Designing a nanobody against ribosomal protein bS18

A phenylalanine sits in a loop of our target, right beside a tyrosine, at a site that mixes hydrophobic and charged side chains. The target is small ribosomal subunit protein bS18 from the Microgenomates group, possibly just one domain of it.

Here is its sequence: MEEVKTRSKKFCHFCKTRTEPRYFDMQSLRRHLSDRGRIVPKMRTGTCAKHQRIVGREIKRARHLAILPFTIRI

And here is our starting nanobody: QVKLQESGGGLVQPGGSLRLSCASSVPISSFLYMGWYRQAPGKQRELVAGITSGGNTKYADSVKGRFTISRDDAKNTVFLQMNSLTTEDTAVYYCNAFRLLSARIGFYWGQGTQVTVSS

Backbone model:
């Protein structure tokens, strides 16, 4: 993690906008996926713990429905 | 290079219908998911409808029963049939697509088509 914890506050996008991540809404999930399809840590996105848990659940749901791939292998 | 091109927007009266098209420069069977989003002035871009490669569909609550997403793989095109339009449906409509590449996720947007519902 390259960010310094005392530099600036990040606000949870979902809290600020009063929205939720949804498995069928790729725009809501894309920023939470790395280029290889791994779930991005909350510290990088500024997502609160509550919404990070929902992001994880919705990404897993999308993977099971074949909307998203599992992590790209080597 | 993937290009998505929307068409079919325009001016329509309340209660009217429009059909939007999103043509792809690559086979749409290569996408895991395609969808339509819209953005009204002063609002965030929101999901309208989505369709999987297997044909399963999802809709925003605000458009259920009025809008239908469909796909035609032979034409490399995804459609949005919009019925019973109201002024609240006025927005720029964007096509979106998502696919797996060998080393990364591909996520693509079209440039948008304006839909205006006005009397």
């Amino acid at each position: 993690m390259e960010e310094v914890k005392t530099r600036s506050k990040k606000f949870c996008h979902f809290c600020k906008t009063r929205t939720e991540p949804r498995y069928f809404d790729m725009q809501s999930l894309r920023r939470h996926l790395s280029d290889r399809g791994r779930i991005v840590p909350k510290m990088r996105t500024g997502t609160c713990a509550k919404h990070q848990r929902i992001v994880g659940r919705e990404i897993k749901r999308a993977r099971h429905l074949a909307i998203l791939p599992f992590t790209i292998r080597i | 290079q993937v290009k998505l091109q929307e068409s079919g927007g325009g001016l329509v009266q309340p209660g009217g219908s429009l059909r939007l098209s999103c043509a792809s420069s690559v086979p749409i069977s290569s996408f895991l998911y395609m969808g339509w989003y819209r953005q009204a002035p002063g609002k965030q871009r929101e999901l309208v409808a989505g369709i999987t490669s297997g044909g399963n569909t999802k809709y925003a609550d605000s458009v259920k029963g009025r809008f239908t997403i469909s796909r035609d793989d032979a034409k490399n095109t995804v459609f949005l049939q919009m019925n019973s339009l109201t002024t609240e449906d006025t927005a720029v409509y964007y096509c979106n697509a998502f696919r797996l590449l060998s080393a990364r996720i591909g996520f693509y947007w079209g440039q948008g088509t304006q839909v205006t519902v006005s009397s």

Every structure and binding outcome here is a prediction from a modelled interface, with nothing measured. Numbering runs sequentially along each chain, without an antibody scheme. Mutations are always in the binder, and the residues they touch are the target's. Each mutant is compared with the parent sequence, the best design so far.

We begin with isoleucine 105 to leucine, in CDR3, where the backbone hydrogen-bonds to that of target Asp35. With leucine installed, the binder is predicted to be equivalent, so the parent sequence stays. The bond survives, and a new contact with Pro69 may be offset by the binder's Arg45 letting go of target Gln27.

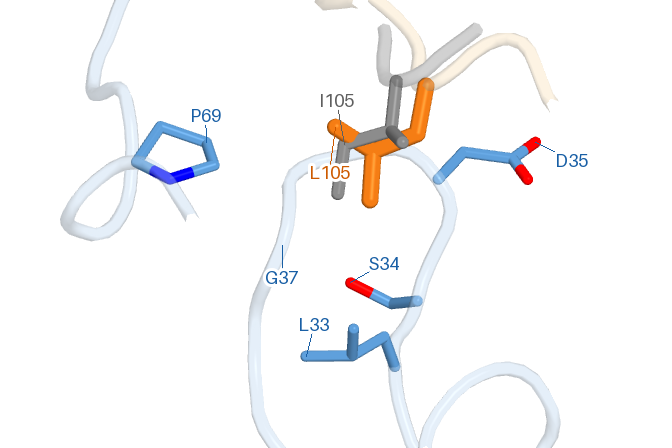
Isoleucine 105 (gray) to leucine (orange), with target residues including Asp35 and Pro69 in blue. These views use one predicted model apiece and draw its polar contacts as dashes; the text follows the consensus of the predictions, so the two can differ.

Next come lysine 58 to isoleucine in CDR2, with arginine 104 to leucine and phenylalanine 107 to glutamine in CDR3. The lysine hydrogen-bonds to Tyr23, the arginine touches Asp35, and the phenylalanine lies against Met26 and Arg30. With these in place, predicted binding is far weaker. No reliable pose emerges, so we cannot assign blame.

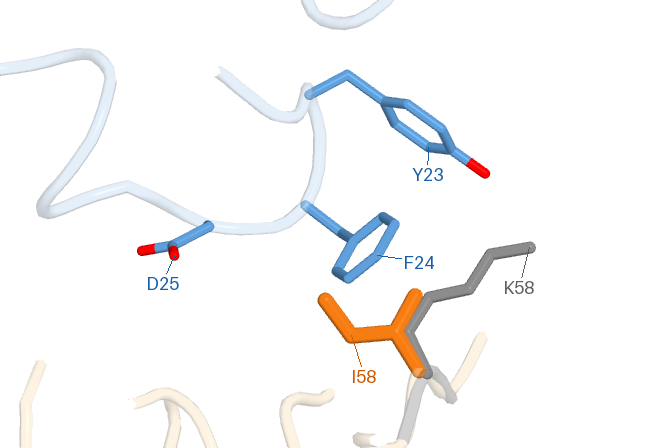
Lysine 58 to isoleucine, overlaid on the parent's pose near target Tyr23 and Phe24.

Now take threonine 52 to valine in CDR2, plus leucine 100 to asparagine, arginine 104 to histidine and phenylalanine 107 to aspartate in CDR3. The threonine touches Ile67, and the leucine Pro69 and Ile72. Once these are introduced, the binder is predicted to become far weaker. Its placement is uncertain, but putting polar groups at hydrophobic contacts is a plausible cause.

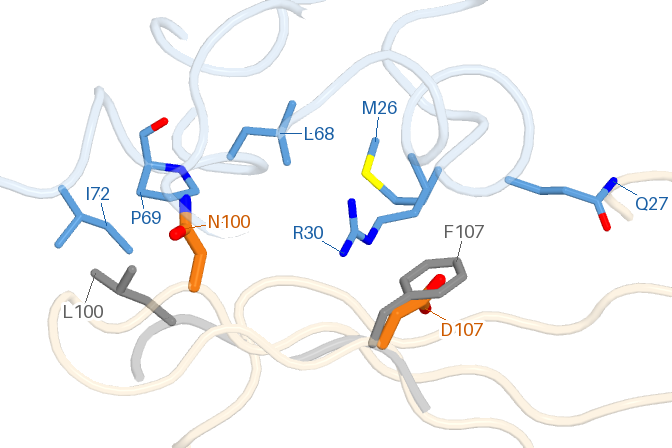
Leucine 100 to asparagine and phenylalanine 107 to aspartate, overlaid on the parent's pose near target Met26, Arg30 and Pro69.

Another mutant combines tyrosine 33 to phenylalanine, asparagine 96 to serine, arginine 104 to lysine and phenylalanine 107 to leucine. The tyrosine, in CDR1, hydrogen-bonds to the Phe24 backbone, while the asparagine only grazes Met26. The result is a large loss of predicted affinity. Without a dependable structure, the missing hydroxyl and the missing ring at 107 are only suspects.

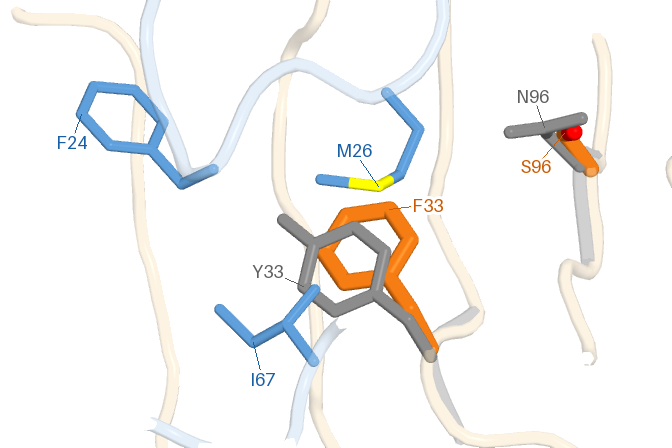
Tyrosine 33 to phenylalanine and asparagine 96 to serine, overlaid on the parent's pose near target Phe24 and Met26.

Consider threonine 52 to methionine, serine 53 to arginine and alanine 103 to glycine. The threonine meets Ile67, the serine has no lasting partner, and the alanine brushes Asp35, Arg36 and Ile72. Against the parent sequence, this mutant wins on predicted affinity, and all three mutations carry forward. Methionine reaches Phe24 as well as Ile67, which may help, though its effect is not isolated.

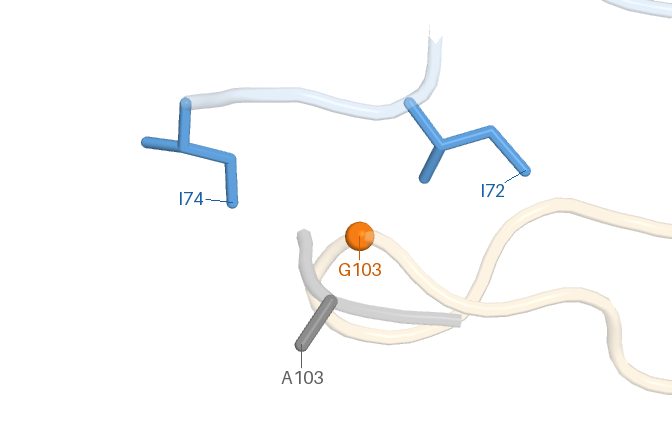
Alanine 103 to glycine, near target Ile72 and Ile74.

That contact with Phe24 and Ile67 is the setting for methionine 52 to isoleucine. Introduce it and you get no real shift in predicted binding, so methionine stays. Isoleucine touches only Ile67, suggesting that reaching Phe24 from here is dispensable.

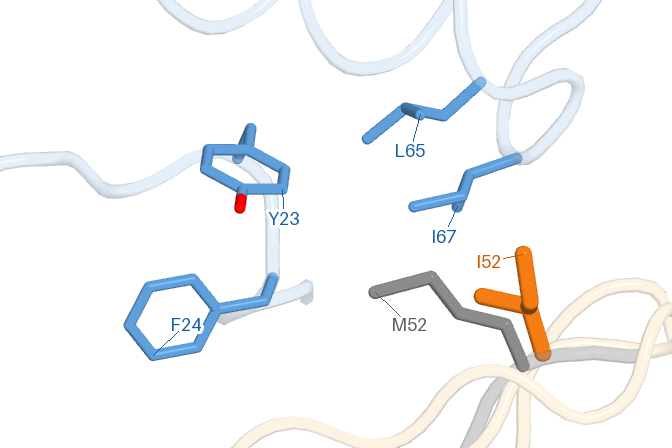
Methionine 52 to isoleucine, near target Phe24 and Ile67.

Isoleucine 28 to valine changes a CDR1 residue with no persistent target contact. With valine installed, we expect an equivalent binder, and the parent sequence stands. Valine finds no partner either, which probably explains the tie.

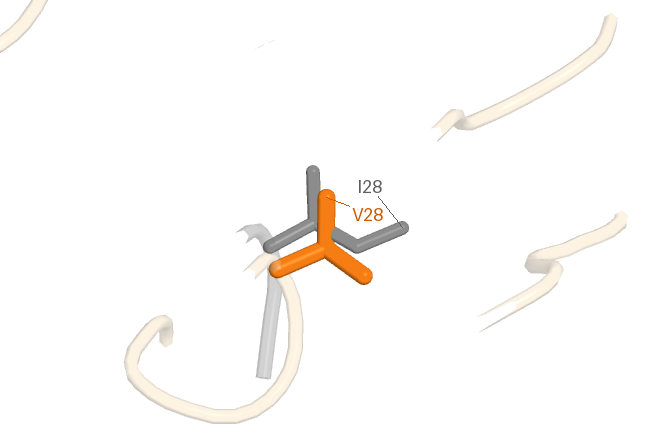
Isoleucine 28 to valine, with no target residue close enough to show.

What about tyrosine 33 to tryptophan? The tyrosine still bonds to the Phe24 backbone and rests against Phe24 and Met26. With tryptophan in place, computed binding is far weaker. No convincing pose remains; perhaps the double ring is too bulky here.

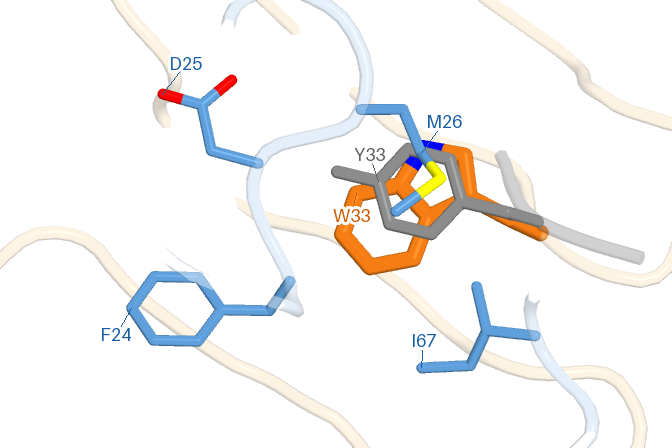
Tyrosine 33 to tryptophan, near target Phe24, Met26 and Ile67.

Now combine leucine 32 to lysine, tyrosine 33 to isoleucine, asparagine 56 to arginine and lysine 58 to glutamate. The leucine touches Ile67, the asparagine has no regular partner, and the tyrosine and lysine bond to Phe24 and Tyr23 respectively. Once these are introduced, the binder is predicted to become tighter, and this is our new parent sequence.

The binder's Ile33 gives up the backbone bond but contacts Phe24 and Ile67, while its Arg56 and Glu58 both hydrogen-bond to Tyr23. A compact hydrophobic side chain and more polar partners for Tyr23 could both contribute.

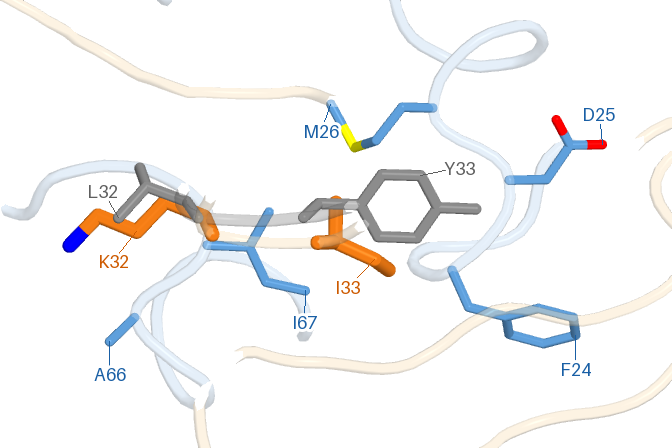
Tyrosine 33 to isoleucine and leucine 32 to lysine, near target Phe24, Ala66 and Ile67.

Next are glutamate 58 to glycine, tyrosine 59 to asparagine and phenylalanine 98 to isoleucine. The glutamate holds Tyr23, the tyrosine has no stable contact, and the phenylalanine, in CDR3, covers Met26, Ile67 and Leu68. This gives a loss of predicted affinity. Glycine cannot reach Tyr23, and isoleucine keeps only Met26, so either could be responsible.

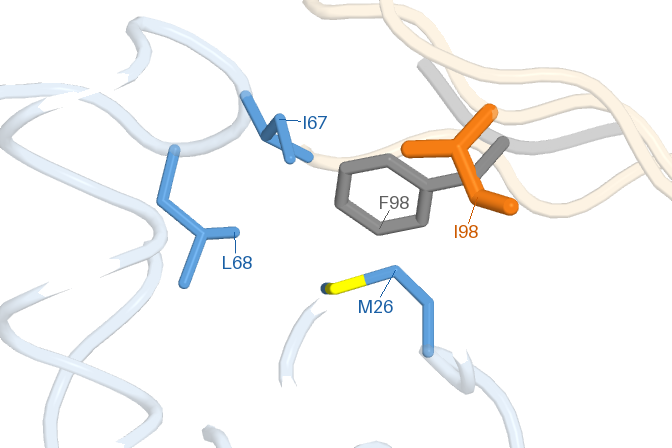
Phenylalanine 98 to isoleucine, near target Met26, Ile67 and Leu68.

We turn to methionine 52 to leucine, leucine 100 to valine, isoleucine 105 to valine and phenylalanine 107 to tyrosine. Their partners include Tyr23, Pro69, Leu33 and Met26, respectively. Against the parent sequence, this mutant ties on predicted affinity and is set aside. The first three positions lose those partners, while tyrosine keeps Met26 and bonds to the Gln27 backbone. Gains and losses may cancel.

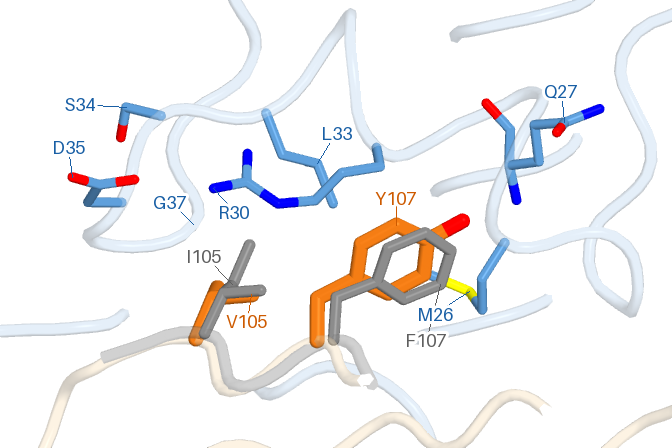
Isoleucine 105 to valine and phenylalanine 107 to tyrosine, near target Gln27, Arg30 and Asp35.

Take isoleucine 105 to phenylalanine alone. The isoleucine touches Arg30, Leu33 and Asp35, with a backbone bond to the last. Introduce the ring and you get an improvement in predicted binding, which we carry forward.

The Asp35 bond disappears, but phenylalanine spans Arg30, Leu33 and Ile72, probably covering this surface better. Elsewhere, the binder's Lys32 bonds to the backbone of target Ala66, and its Tyr59 and Asp61 engage target Arg22 through a backbone hydrogen bond and a salt bridge. Its Tyr37 loses two bonds to the target backbone, so the whole nanobody may have settled differently.

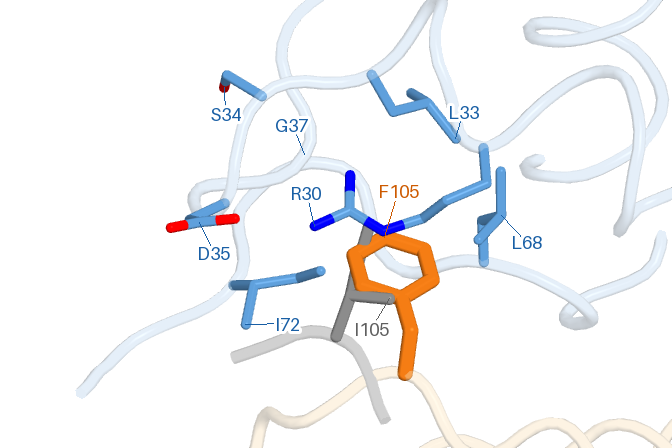
Isoleucine 105 to phenylalanine, near target Arg30, Leu33 and Ile72.

Now we have lysine 32 to valine, glutamate 58 to isoleucine, leucine 100 to tyrosine and glycine 103 to phenylalanine. The first two bond to Ala66 and Tyr23, the leucine covers Leu68, Pro69 and Ile72, and the glycine skims Ile72 and Arg73. With these in place, modelled binding is far weaker. Both hydrogen bonds go, as do the links to Arg22, and tyrosine keeps only Pro69. Added hydrophobic bulk apparently cannot replace those contacts.

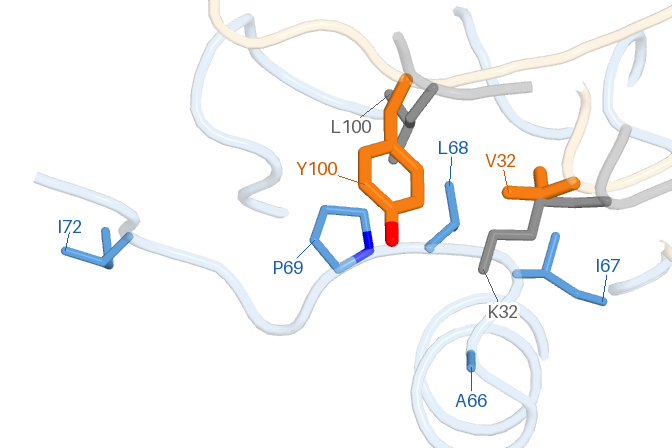
Leucine 100 to tyrosine and lysine 32 to valine, near target Ala66, Ile67 and Pro69.

Then come tyrosine 59 to histidine, phenylalanine 98 to leucine, phenylalanine 105 to tryptophan and phenylalanine 107 to threonine. The tyrosine's backbone holds Arg22, and the three phenyl rings cover a stretch including Met26, Arg30 and Ile67. Predicted binding is far weaker than for the parent sequence. Tryptophan makes broad contact, but leucine loses Ile67 and threonine hardly reaches Gln27, so removing the rings at 98 and 107 is a likely cost.

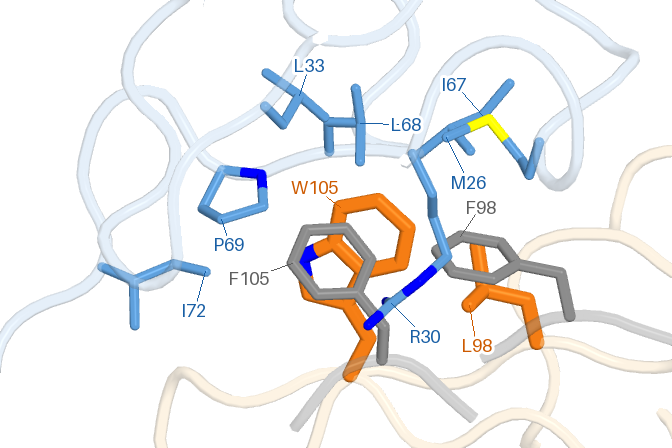
Phenylalanine 105 to tryptophan and phenylalanine 98 to leucine, near target Met26, Arg30 and Ile67.

Phenylalanine 98 to alanine changes just the residue lying against Met26 and Ile67. Once it is introduced, the binder is expected to become far weaker. Alanine merely grazes Met26, and since this mutation stands alone, it argues that the ring is an anchor.

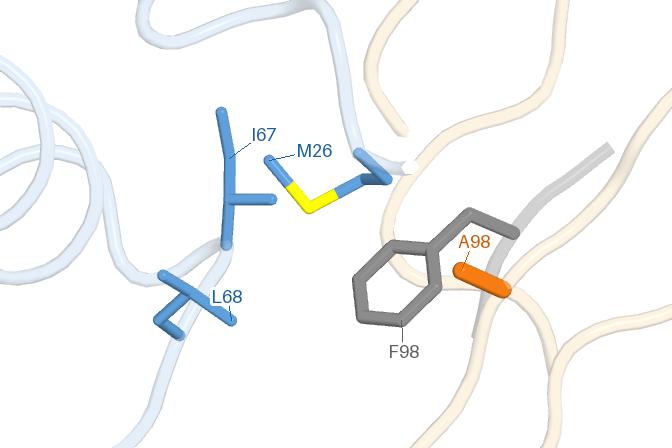
Phenylalanine 98 to alanine, near target Met26, Ile67 and Leu68.

Consider isoleucine 33 to leucine, glycine 50 to threonine, methionine 52 to leucine and glutamate 58 to methionine. The original residues sit around Tyr23, Phe24 and Ile67, with the glycine scarcely in contact. The outcome is a loss of predicted affinity. Threonine adds a bond to the Phe24 backbone, but positions 52 and 58 release Tyr23 and the Arg22 links vanish, which probably outweighs it.

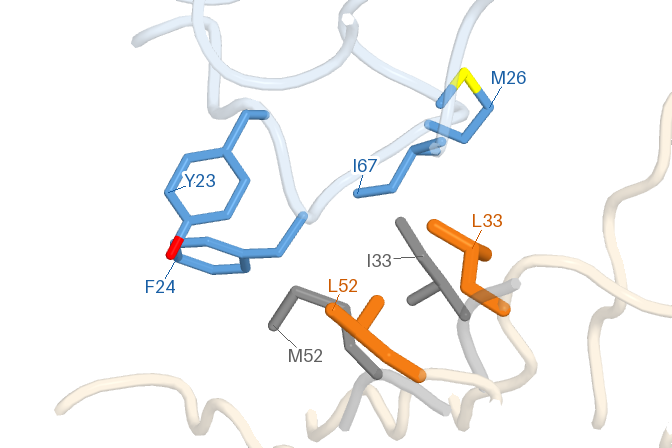
Isoleucine 33 to leucine and methionine 52 to leucine, near target Tyr23, Phe24 and Ile67.

The best design overall is therefore the one that introduces phenylalanine 105. It also carries binder Lys32, Ile33, Met52, Arg53, Arg56, Glu58 and Gly103. Its interface is modelled with confidence, and it is predicted to bind far better than the start.

Here is its sequence: QVKLQESGGGLVQPGGSLRLSCASSVPISSFKIMGWYRQAPGKQRELVAGIMRGGRTEYADSVKGRFTISRDDAKNTVFLQMNSLTTEDTAVYYCNAFRLLSGRFGFYWGQGTQVTVSS

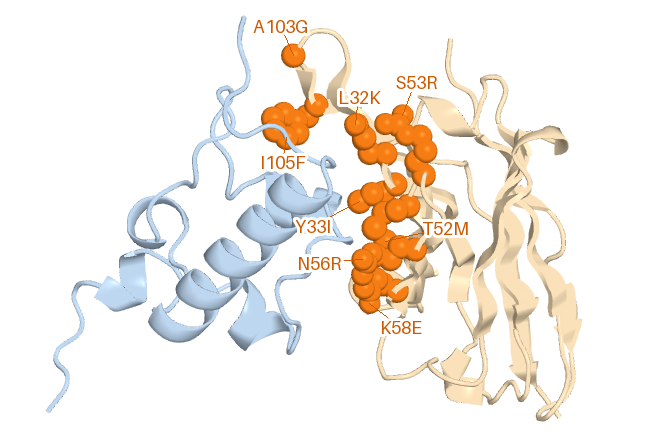
The final complex, with the target pale blue, the binder pale orange and side chains changed from the start as orange spheres.

So what does this target want? The predictions favor aromatic rings in CDR3: phenylalanine at 98 against target Met26 and Ile67, and at 105 across Arg30, Leu33 and Ile72. Single mutations support both. Combined mutations suggest phenylalanine or tyrosine at 107, isoleucine at 33 beside target Phe24, an aliphatic residue at 100, and a side chain at 58 that can hydrogen-bond to target Tyr23. Position 52 accepts methionine or isoleucine against Ile67.

The predictions disfavor tryptophan at 33 and a small residue at 98. Less certainly, they also warn against removing the ring at 107 or giving up the polar links to target Arg22 and Tyr23.